Engineer: The target is a Nudix hydrolase domain-containing protein from the Parcubacteria group, with this sequence: MPNYEKFMISQVGVWVKDGKVLILEDASKPGLYVIPGGRIDEQEEAEVAFARELKEEIGMDVFEKGEHLMTYPWYAGERKVPYCAVAYRITSDHADIQLSFEHLQYKWITQEEINDYNYIWPCTAEMLRKGFERKEI

The starting antibody Fv is: VH: QVQLVQSEAEVKKPGSSVKVSCKASGGTFSSYAYSWVRQAPGQGLEWMGGIIPFADLTNYAQKFQGRVTITADKSTSTAYMELSSLRSEDTAVYYCARGMPRSHYPDEGILAYWGQGTLVTVSS VL: DIQMTQSPSSLSASVGDRVTITCRASQSINFYLNWYQQKPGKAPKLLIYAARQLQSGVPSRFSGSGSGTDFTLTISSLQPEDFATYYCQQDYTDTPTFGQGTKVEIK

Predicted starting complex, target first:
Amino acid sequence: MPNYEKFMISQVGVWVKDGKVLILEDASKPGLYVIPGGRIDEQEEAEVAFARELKEEIGMDVFEKGEHLMTYPWYAGERKVPYCAVAYRITSDHADIQLSFEHLQYKWITQEEINDYNYIWPCTAEMLRKGFERKEI
Amino acid sequence: QVQLVQSEAEVKKPGSSVKVSCKASGGTFSSYAYSWVRQAPGQGLEWMGGIIPFADLTNYAQKFQGRVTITADKSTSTAYMELSSLRSEDTAVYYCARGMPRSHYPDEGILAYWGQGTLVTVSS
Amino acid sequence: DIQMTQSPSSLSASVGDRVTITCRASQSINFYLNWYQQKPGKAPKLLIYAARQLQSGVPSRFSGSGSGTDFTLTISSLQPEDFATYYCQQDYTDTPTFGQGTKVEIK
């Protein structure tokens, strides 16, 4: 039998609004930033997980999930944990960002500011840049 | 709500092995790190090792390398620690602990949830 | 392994006192320092993570400070329920280590 690699899957929502994208500062790794989202739990459907994480992390009840931006598998940390991040564009009229204790603050940053911040994942800066790209018809 | 329920206290003879269980409930199991920490009577806390069940990734403290085996059964949401070649100094309370819930990376060594502990007594 | 050294090993204080416990790492561990409280016969309880972050449900009289090698846990006004042993622990590496503990006794 082939041995297939098993990945922990996280989904993140790249939310560009008024020329800026939303990032969150991690509470357990101060100074490092993430895109809102999180892991798919055991036996959880991907759409349900995505909505749950956005509600938990930023209080977002209503959003539109747009196109897929990026899929990035890697071996994370010293233990080389198989991890895979999937980024989607999101849009929303949601105004009131309510953080959980997982995050210290949020920031709306411009495309030019992406390299001014440090991120937990190796793929986050590229995912953010893809959020500023226009999809061709 | 996360709960970690450990197996009952055991009395063992020197040279034997013990296997302590830690059943998790109230959340997901496979994607968090589970650690084992022991405490001899009147002594401090000593990390023994841990596992990330979904990938079966283990790590052990050097002191216990070769004597400890940590496993997990995803179907029953249970982590196990087996310590072999028991000696009297292995008499301790053995705790399991789960890492902090994090949305963006595998849990590490912030031990947010603890089992009630399992006393293992090694005597002849 | 990274050695964690706590000071003092024990102390006695009165209700209402400000209590300070220190923890020193044998090498820099940045902010990867956690504090636990343990009462007799009970499992440890997480108080502080990432040196300074208060765990949910922990009273605000507890605070943490420090980075690098020197860290402090402070109880601003000691309460009767704070009688316990306190441990620091690094998680900078994948092999966490604990300090030896500090026992806080109420006079």

Analyst: All structures and binding outcomes here are computed predictions, not experimental measurements.

Engineer: Numbering sequentially along each chain, the first step is heavy-chain F to Y at position 29. Is this variant a stronger or weaker binder than its parent, the starting design?

Analyst: Neither; it is predicted to be about on par, so the parent stays. In CDR-H1, F29 only grazes target E42, and tyrosine finds no lasting contact. Light-chain Y32 settles against target K29, while heavy-chain contacts with target R39, D41 and E42 drop away.

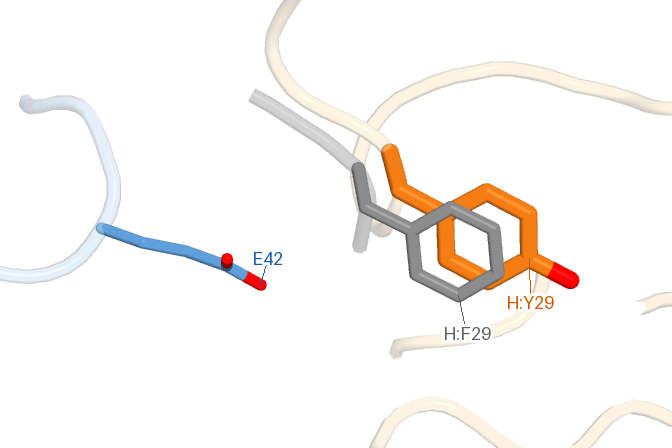
Heavy-chain F to Y at position 29, with the old side chain in gray, the new one in orange and target E42 in blue. Here and below, any dashes link polar atoms that lie close in one sampled model; only those that persist from model to model count as bonds in the text.

Engineer: Which direction does affinity move with heavy-chain S to E at position 31?

Analyst: Downward, in the prediction, so serine stays. Both residues make a backbone hydrogen bond from CDR-H1 to target R39, but glutamate gives up the packing against target M8 and sits close to target D41. Repulsion between the acids plausibly adds to that cost.

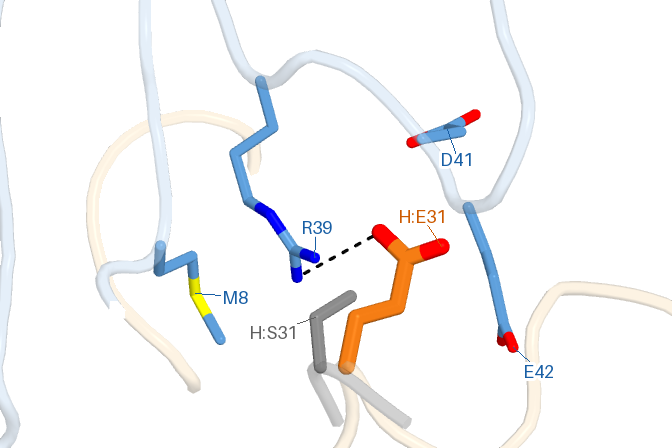
Heavy-chain S to E at position 31, with target M8, R39, D41 and E42.

Engineer: Would heavy-chain F to V at position 54 compromise the hold on the target?

Analyst: Yes, the modelled hold loosens, and the mutation is dropped. F54 in CDR-H2 lies against target K6, F7 and M8, whereas valine reaches only M8. It is still hydrophobic, but probably too short to cover the surface that the ring does.

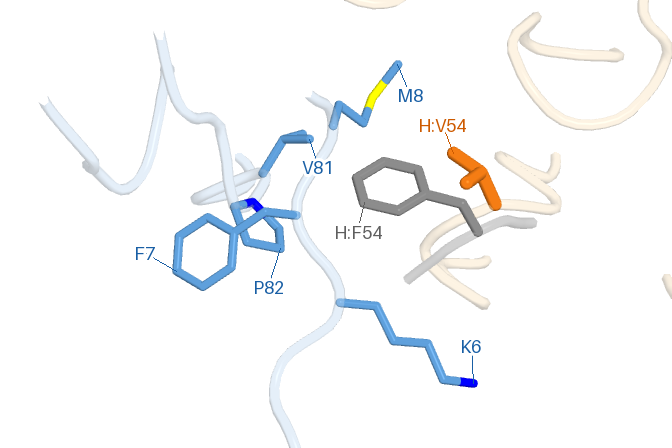
Heavy-chain F to V at position 54, with target K6, F7, M8, V81 and P82.

Engineer: Does heavy-chain S to Y at position 103 make this a weaker binder?

Analyst: Not weaker, just equivalent in the prediction, so serine remains. S103 in CDR-H3 hydrogen-bonds to target E53, E57 and E102. Tyrosine instead packs against target V12, V34, I35, G37 and W121 and bonds to the backbone of I35. The new packing seems to compensate for the lost polar contacts.

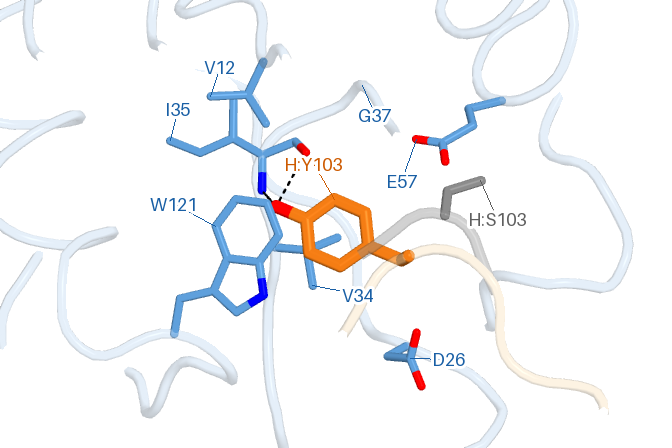
Heavy-chain S to Y at position 103, with target V12, V34, I35, G37, E57 and W121.

Engineer: Following heavy-chain Y to W at position 105, how does the binder compare with the parent?

Analyst: It is expected to bind comparably, and the parent stands. Both rings in this CDR-H3 position rest against target K29 and I120. Tryptophan loses tyrosine's hydrogen bonds to target D26 and S28 but reaches target G77, apparently an even trade.

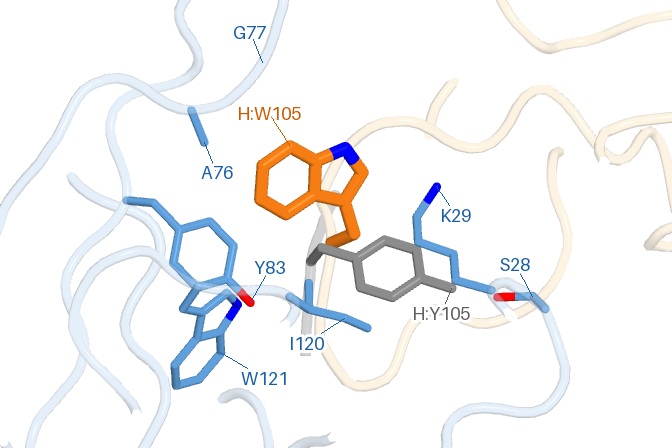
Heavy-chain Y to W at position 105, with target S28, K29, G77 and I120.

Engineer: How would light-chain Y to S at position 32 change engagement with the target?

Analyst: It strengthens the predicted engagement, and this variant becomes the parent. The CDR-L1 tyrosine only brushes target S28 and K29, and serine just skims K29, so the local contacts explain little. Elsewhere, heavy-chain D107 gains a salt bridge to target R79, and heavy-chain S103 loses its bond to target E53. Removing the ring may let nearby loops settle differently.

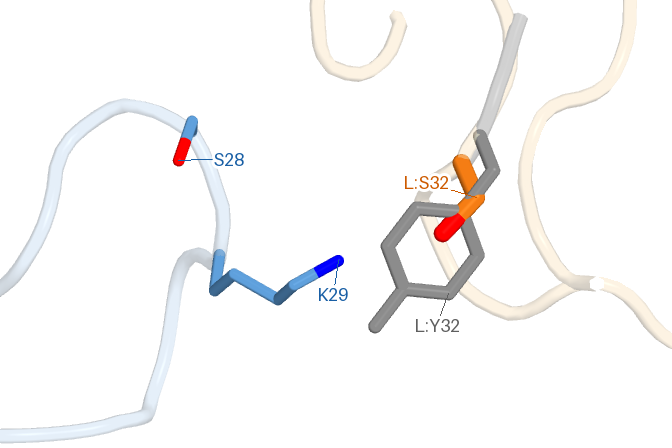
Light-chain Y to S at position 32, with target S28 and K29.

Engineer: Is the variant with light-chain T to S at position 93 stronger or weaker than this parent?

Analyst: Neither; computed binding is about level, and threonine is retained. Either residue in this CDR-L3 position hardly meets target E78. The salt bridge from heavy-chain D107 to target R79 disappears without evident cost, which argues against it explaining the previous gain.

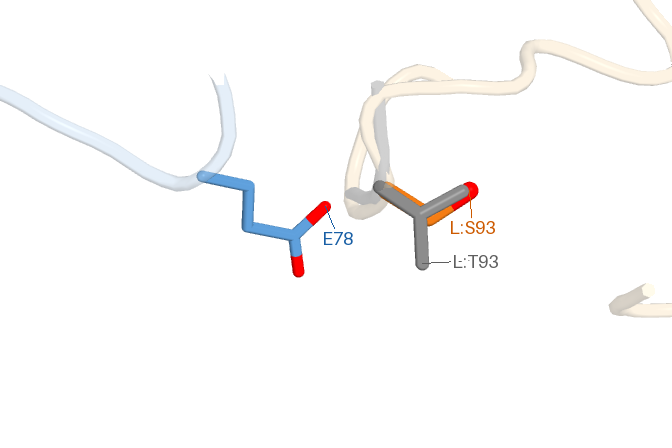
Light-chain T to S at position 93, with target E78.

Engineer: Which way does affinity go with heavy-chain D to G at position 107?

Analyst: Nowhere; predicted affinity stays put, as does the parent. D107 in CDR-H3 packs and forms a salt bridge with target R79, while glycine makes no stable contact. Heavy-chain S103 regains its bond to target E53, which may compensate, though again the bridge looks dispensable.

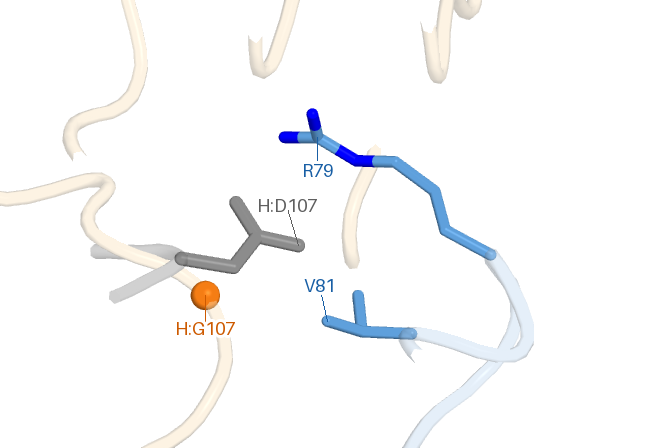
Heavy-chain D to G at position 107, with target R79 and V81.

Engineer: Is light-chain D to H at position 94 likely to compromise the binder's hold?

Analyst: Yes, a weaker hold is predicted, so aspartate stays. D94 in CDR-L3 sits near the like charge of target E78, but it also bonds to E78 through its own backbone and to the backbone of target R79. Histidine removes the repulsion and lies against both residues without those hydrogen bonds. The bonds probably matter more than the charge mismatch.

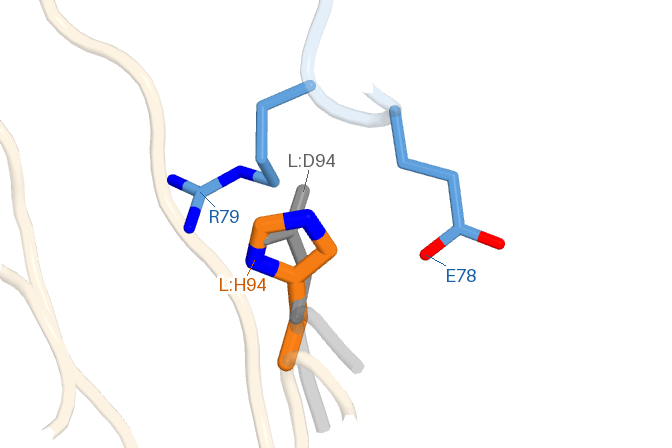
Light-chain D to H at position 94, with target E78 and R79.

Engineer: Can you tell me whether heavy-chain Y to E at position 32 makes the binder weaker?

Analyst: Not weaker; it is predicted to be stronger, in fact, and becomes the parent, with light-chain S32 carried along. Tyrosine in CDR-H1 scarcely reaches target R39, whereas glutamate forms a salt bridge with it. That charge pairing is the likeliest reason, although heavy-chain R102 also gains a salt bridge to target E102, and heavy-chain F54 gains packing against target P82.

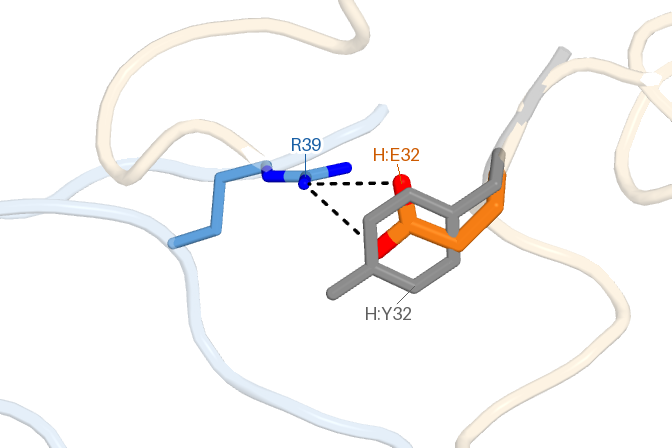
Heavy-chain Y to E at position 32, with target R39.

Engineer: After heavy-chain S to R at position 30, how does binding compare with the parent's?

Analyst: It is computed to be comparable, so the mutation is set aside. S30 in CDR-H1 already hydrogen-bonds to target E42, and arginine replaces that with packing and a salt bridge. The cost of ordering a long side chain and stripping its water may cancel the benefit.

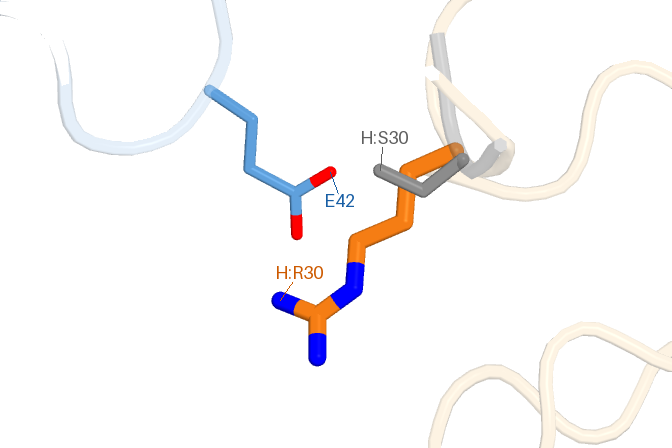
Heavy-chain S to R at position 30, with target E42.

Engineer: What would heavy-chain T to P at position 58 do to engagement?

Analyst: It leaves modelled engagement essentially unchanged, and threonine stays. Both residues make only glancing contact from CDR-H2 with target R79. Light-chain D94 gains a backbone bond to target E78, while heavy-chain R102 loses its bridge to target E102 and heavy-chain H104 its bond to target E57.

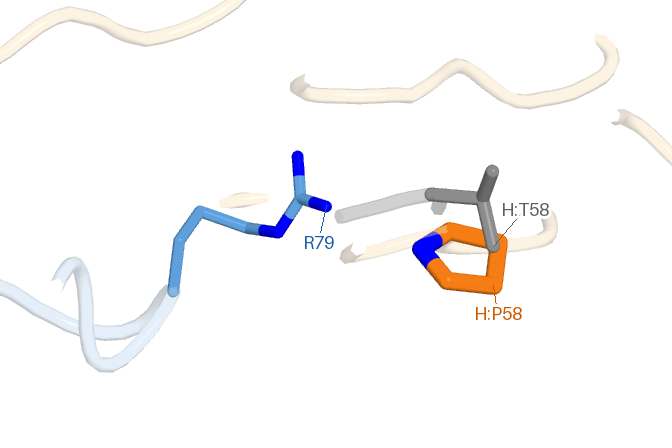
Heavy-chain T to P at position 58, with target R79.

Engineer: Does heavy-chain D to T at position 107 give a stronger or weaker binder than the parent?

Analyst: Neither; the prediction puts them about on par, so aspartate remains. In the current parent, D107 hydrogen-bonds to target S28 instead of pairing with target R79, and threonine has no persistent contact. Together with the glycine step, this suggests that the side chain contributes little.

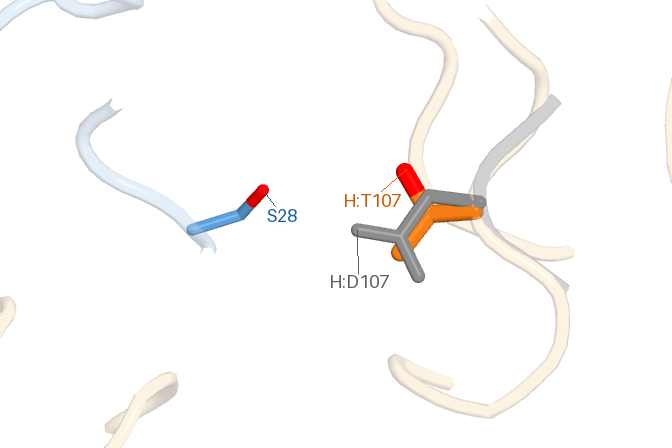
Heavy-chain D to T at position 107, with target S28.

Engineer: Where does affinity move with heavy-chain R to K at position 102?

Analyst: The computed affinity holds steady, and arginine is kept. Lysine in this CDR-H3 position preserves the salt bridge to target D26 and the backbone bond to target R39. It loses the bridge and hydrogen bond to target E102 but bonds to target S28. Either positive side chain appears to serve.

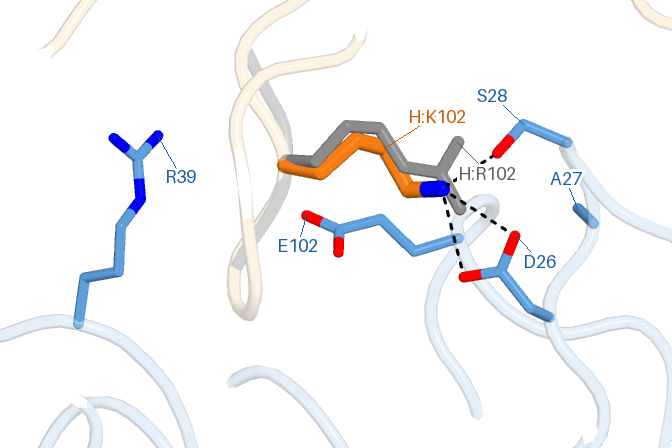
Heavy-chain R to K at position 102, with target D26, A27, S28, R39 and E102.

Engineer: Would heavy-chain I to H at position 52 loosen the hold on the target?

Analyst: Yes, it is expected to, so isoleucine stays. I52 in CDR-H2 nestles against target R79 and V81; histidine keeps V81 but exchanges R79 for target M8. Heavy-chain R102 also loses its bridge to target E102, and heavy-chain S103 its bond to target E53. Earlier steps tolerate each of those losses, so a polar ring fitting poorly among hydrophobic groups may be the better explanation.

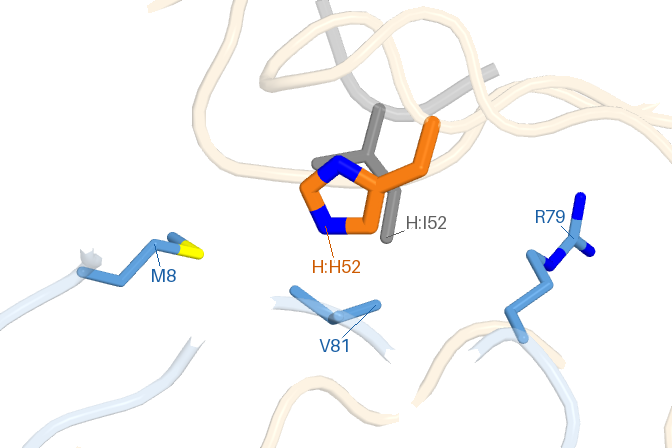
Heavy-chain I to H at position 52, with target M8, R79 and V81.

Engineer: Is the binder any weaker with heavy-chain P to I at position 106?

Analyst: No, it is predicted to be stronger, and the mutation is carried forward. Isoleucine retains proline's packing from CDR-H3 against target M8 and Y83 and adds a backbone hydrogen bond to Y83. Unlike proline, it has a backbone NH and no ring restricting the chain, either of which could enable that bond. Nearby, heavy-chain H104 gains a backbone bond to target W121, while the loop gives up some polar contacts with target S28, E57 and E102.

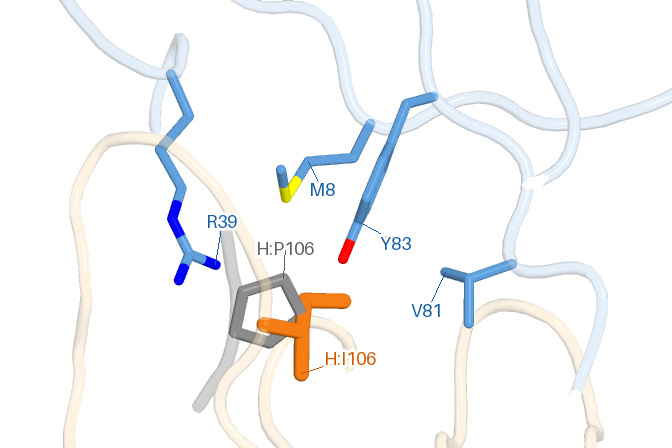
Heavy-chain P to I at position 106, with target M8, R39, V81 and Y83.

Engineer: Which design is best overall?

Analyst: The one combining light-chain Y to S at position 32, heavy-chain Y to E at position 32 and heavy-chain P to I at position 106. It is predicted to bind far better than the start, with a confidently modelled interface. Its sequence is: VH: QVQLVQSEAEVKKPGSSVKVSCKASGGTFSSEAYSWVRQAPGQGLEWMGGIIPFADLTNYAQKFQGRVTITADKSTSTAYMELSSLRSEDTAVYYCARGMPRSHYIDEGILAYWGQGTLVTVSS VL: DIQMTQSPSSLSASVGDRVTITCRASQSINFSLNWYQQKPGKAPKLLIYAARQLQSGVPSRFSGSGSGTDFTLTISSLQPEDFATYYCQQDYTDTPTFGQGTKVEIK

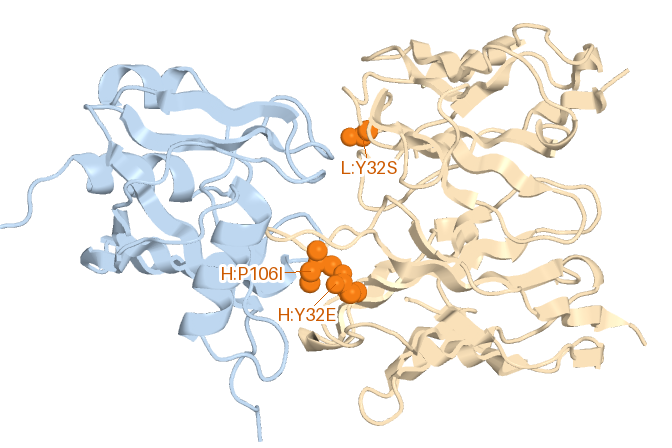
The final complex, with the target in pale blue, the binder in pale orange and the side chains that differ from the start as orange spheres.

Engineer: What does this target want from a binder?

Analyst: The predictions favor an interface carried mostly by the heavy chain. In CDR-H1, that means an acid at position 32 facing target R39 and a small serine at 31. In CDR-H2, they favor an aliphatic residue at 52 against target R79 and V81, and a broad hydrophobic ring at 54 across target K6, F7 and M8.

In CDR-H3, they favor a hydrophobic residue at 106 whose backbone can bond to target Y83. Heavy-chain H104 lies against target V34 and W121, though no mutation tests it. Heavy-chain position 102 accepts arginine or lysine, 103 serine or tyrosine, and 105 tyrosine or tryptophan. On the light chain, the predictions prefer serine to tyrosine at 32, and the hydrogen-bonding aspartate to histidine at 94.

They argue against an acid at heavy-chain 31 near target D41, histidine at heavy-chain 52 and shrinking heavy-chain 54 to valine. A salt bridge alone is no guarantee: adding one at heavy-chain 30 or removing one at heavy-chain 107 leaves predicted binding about the same.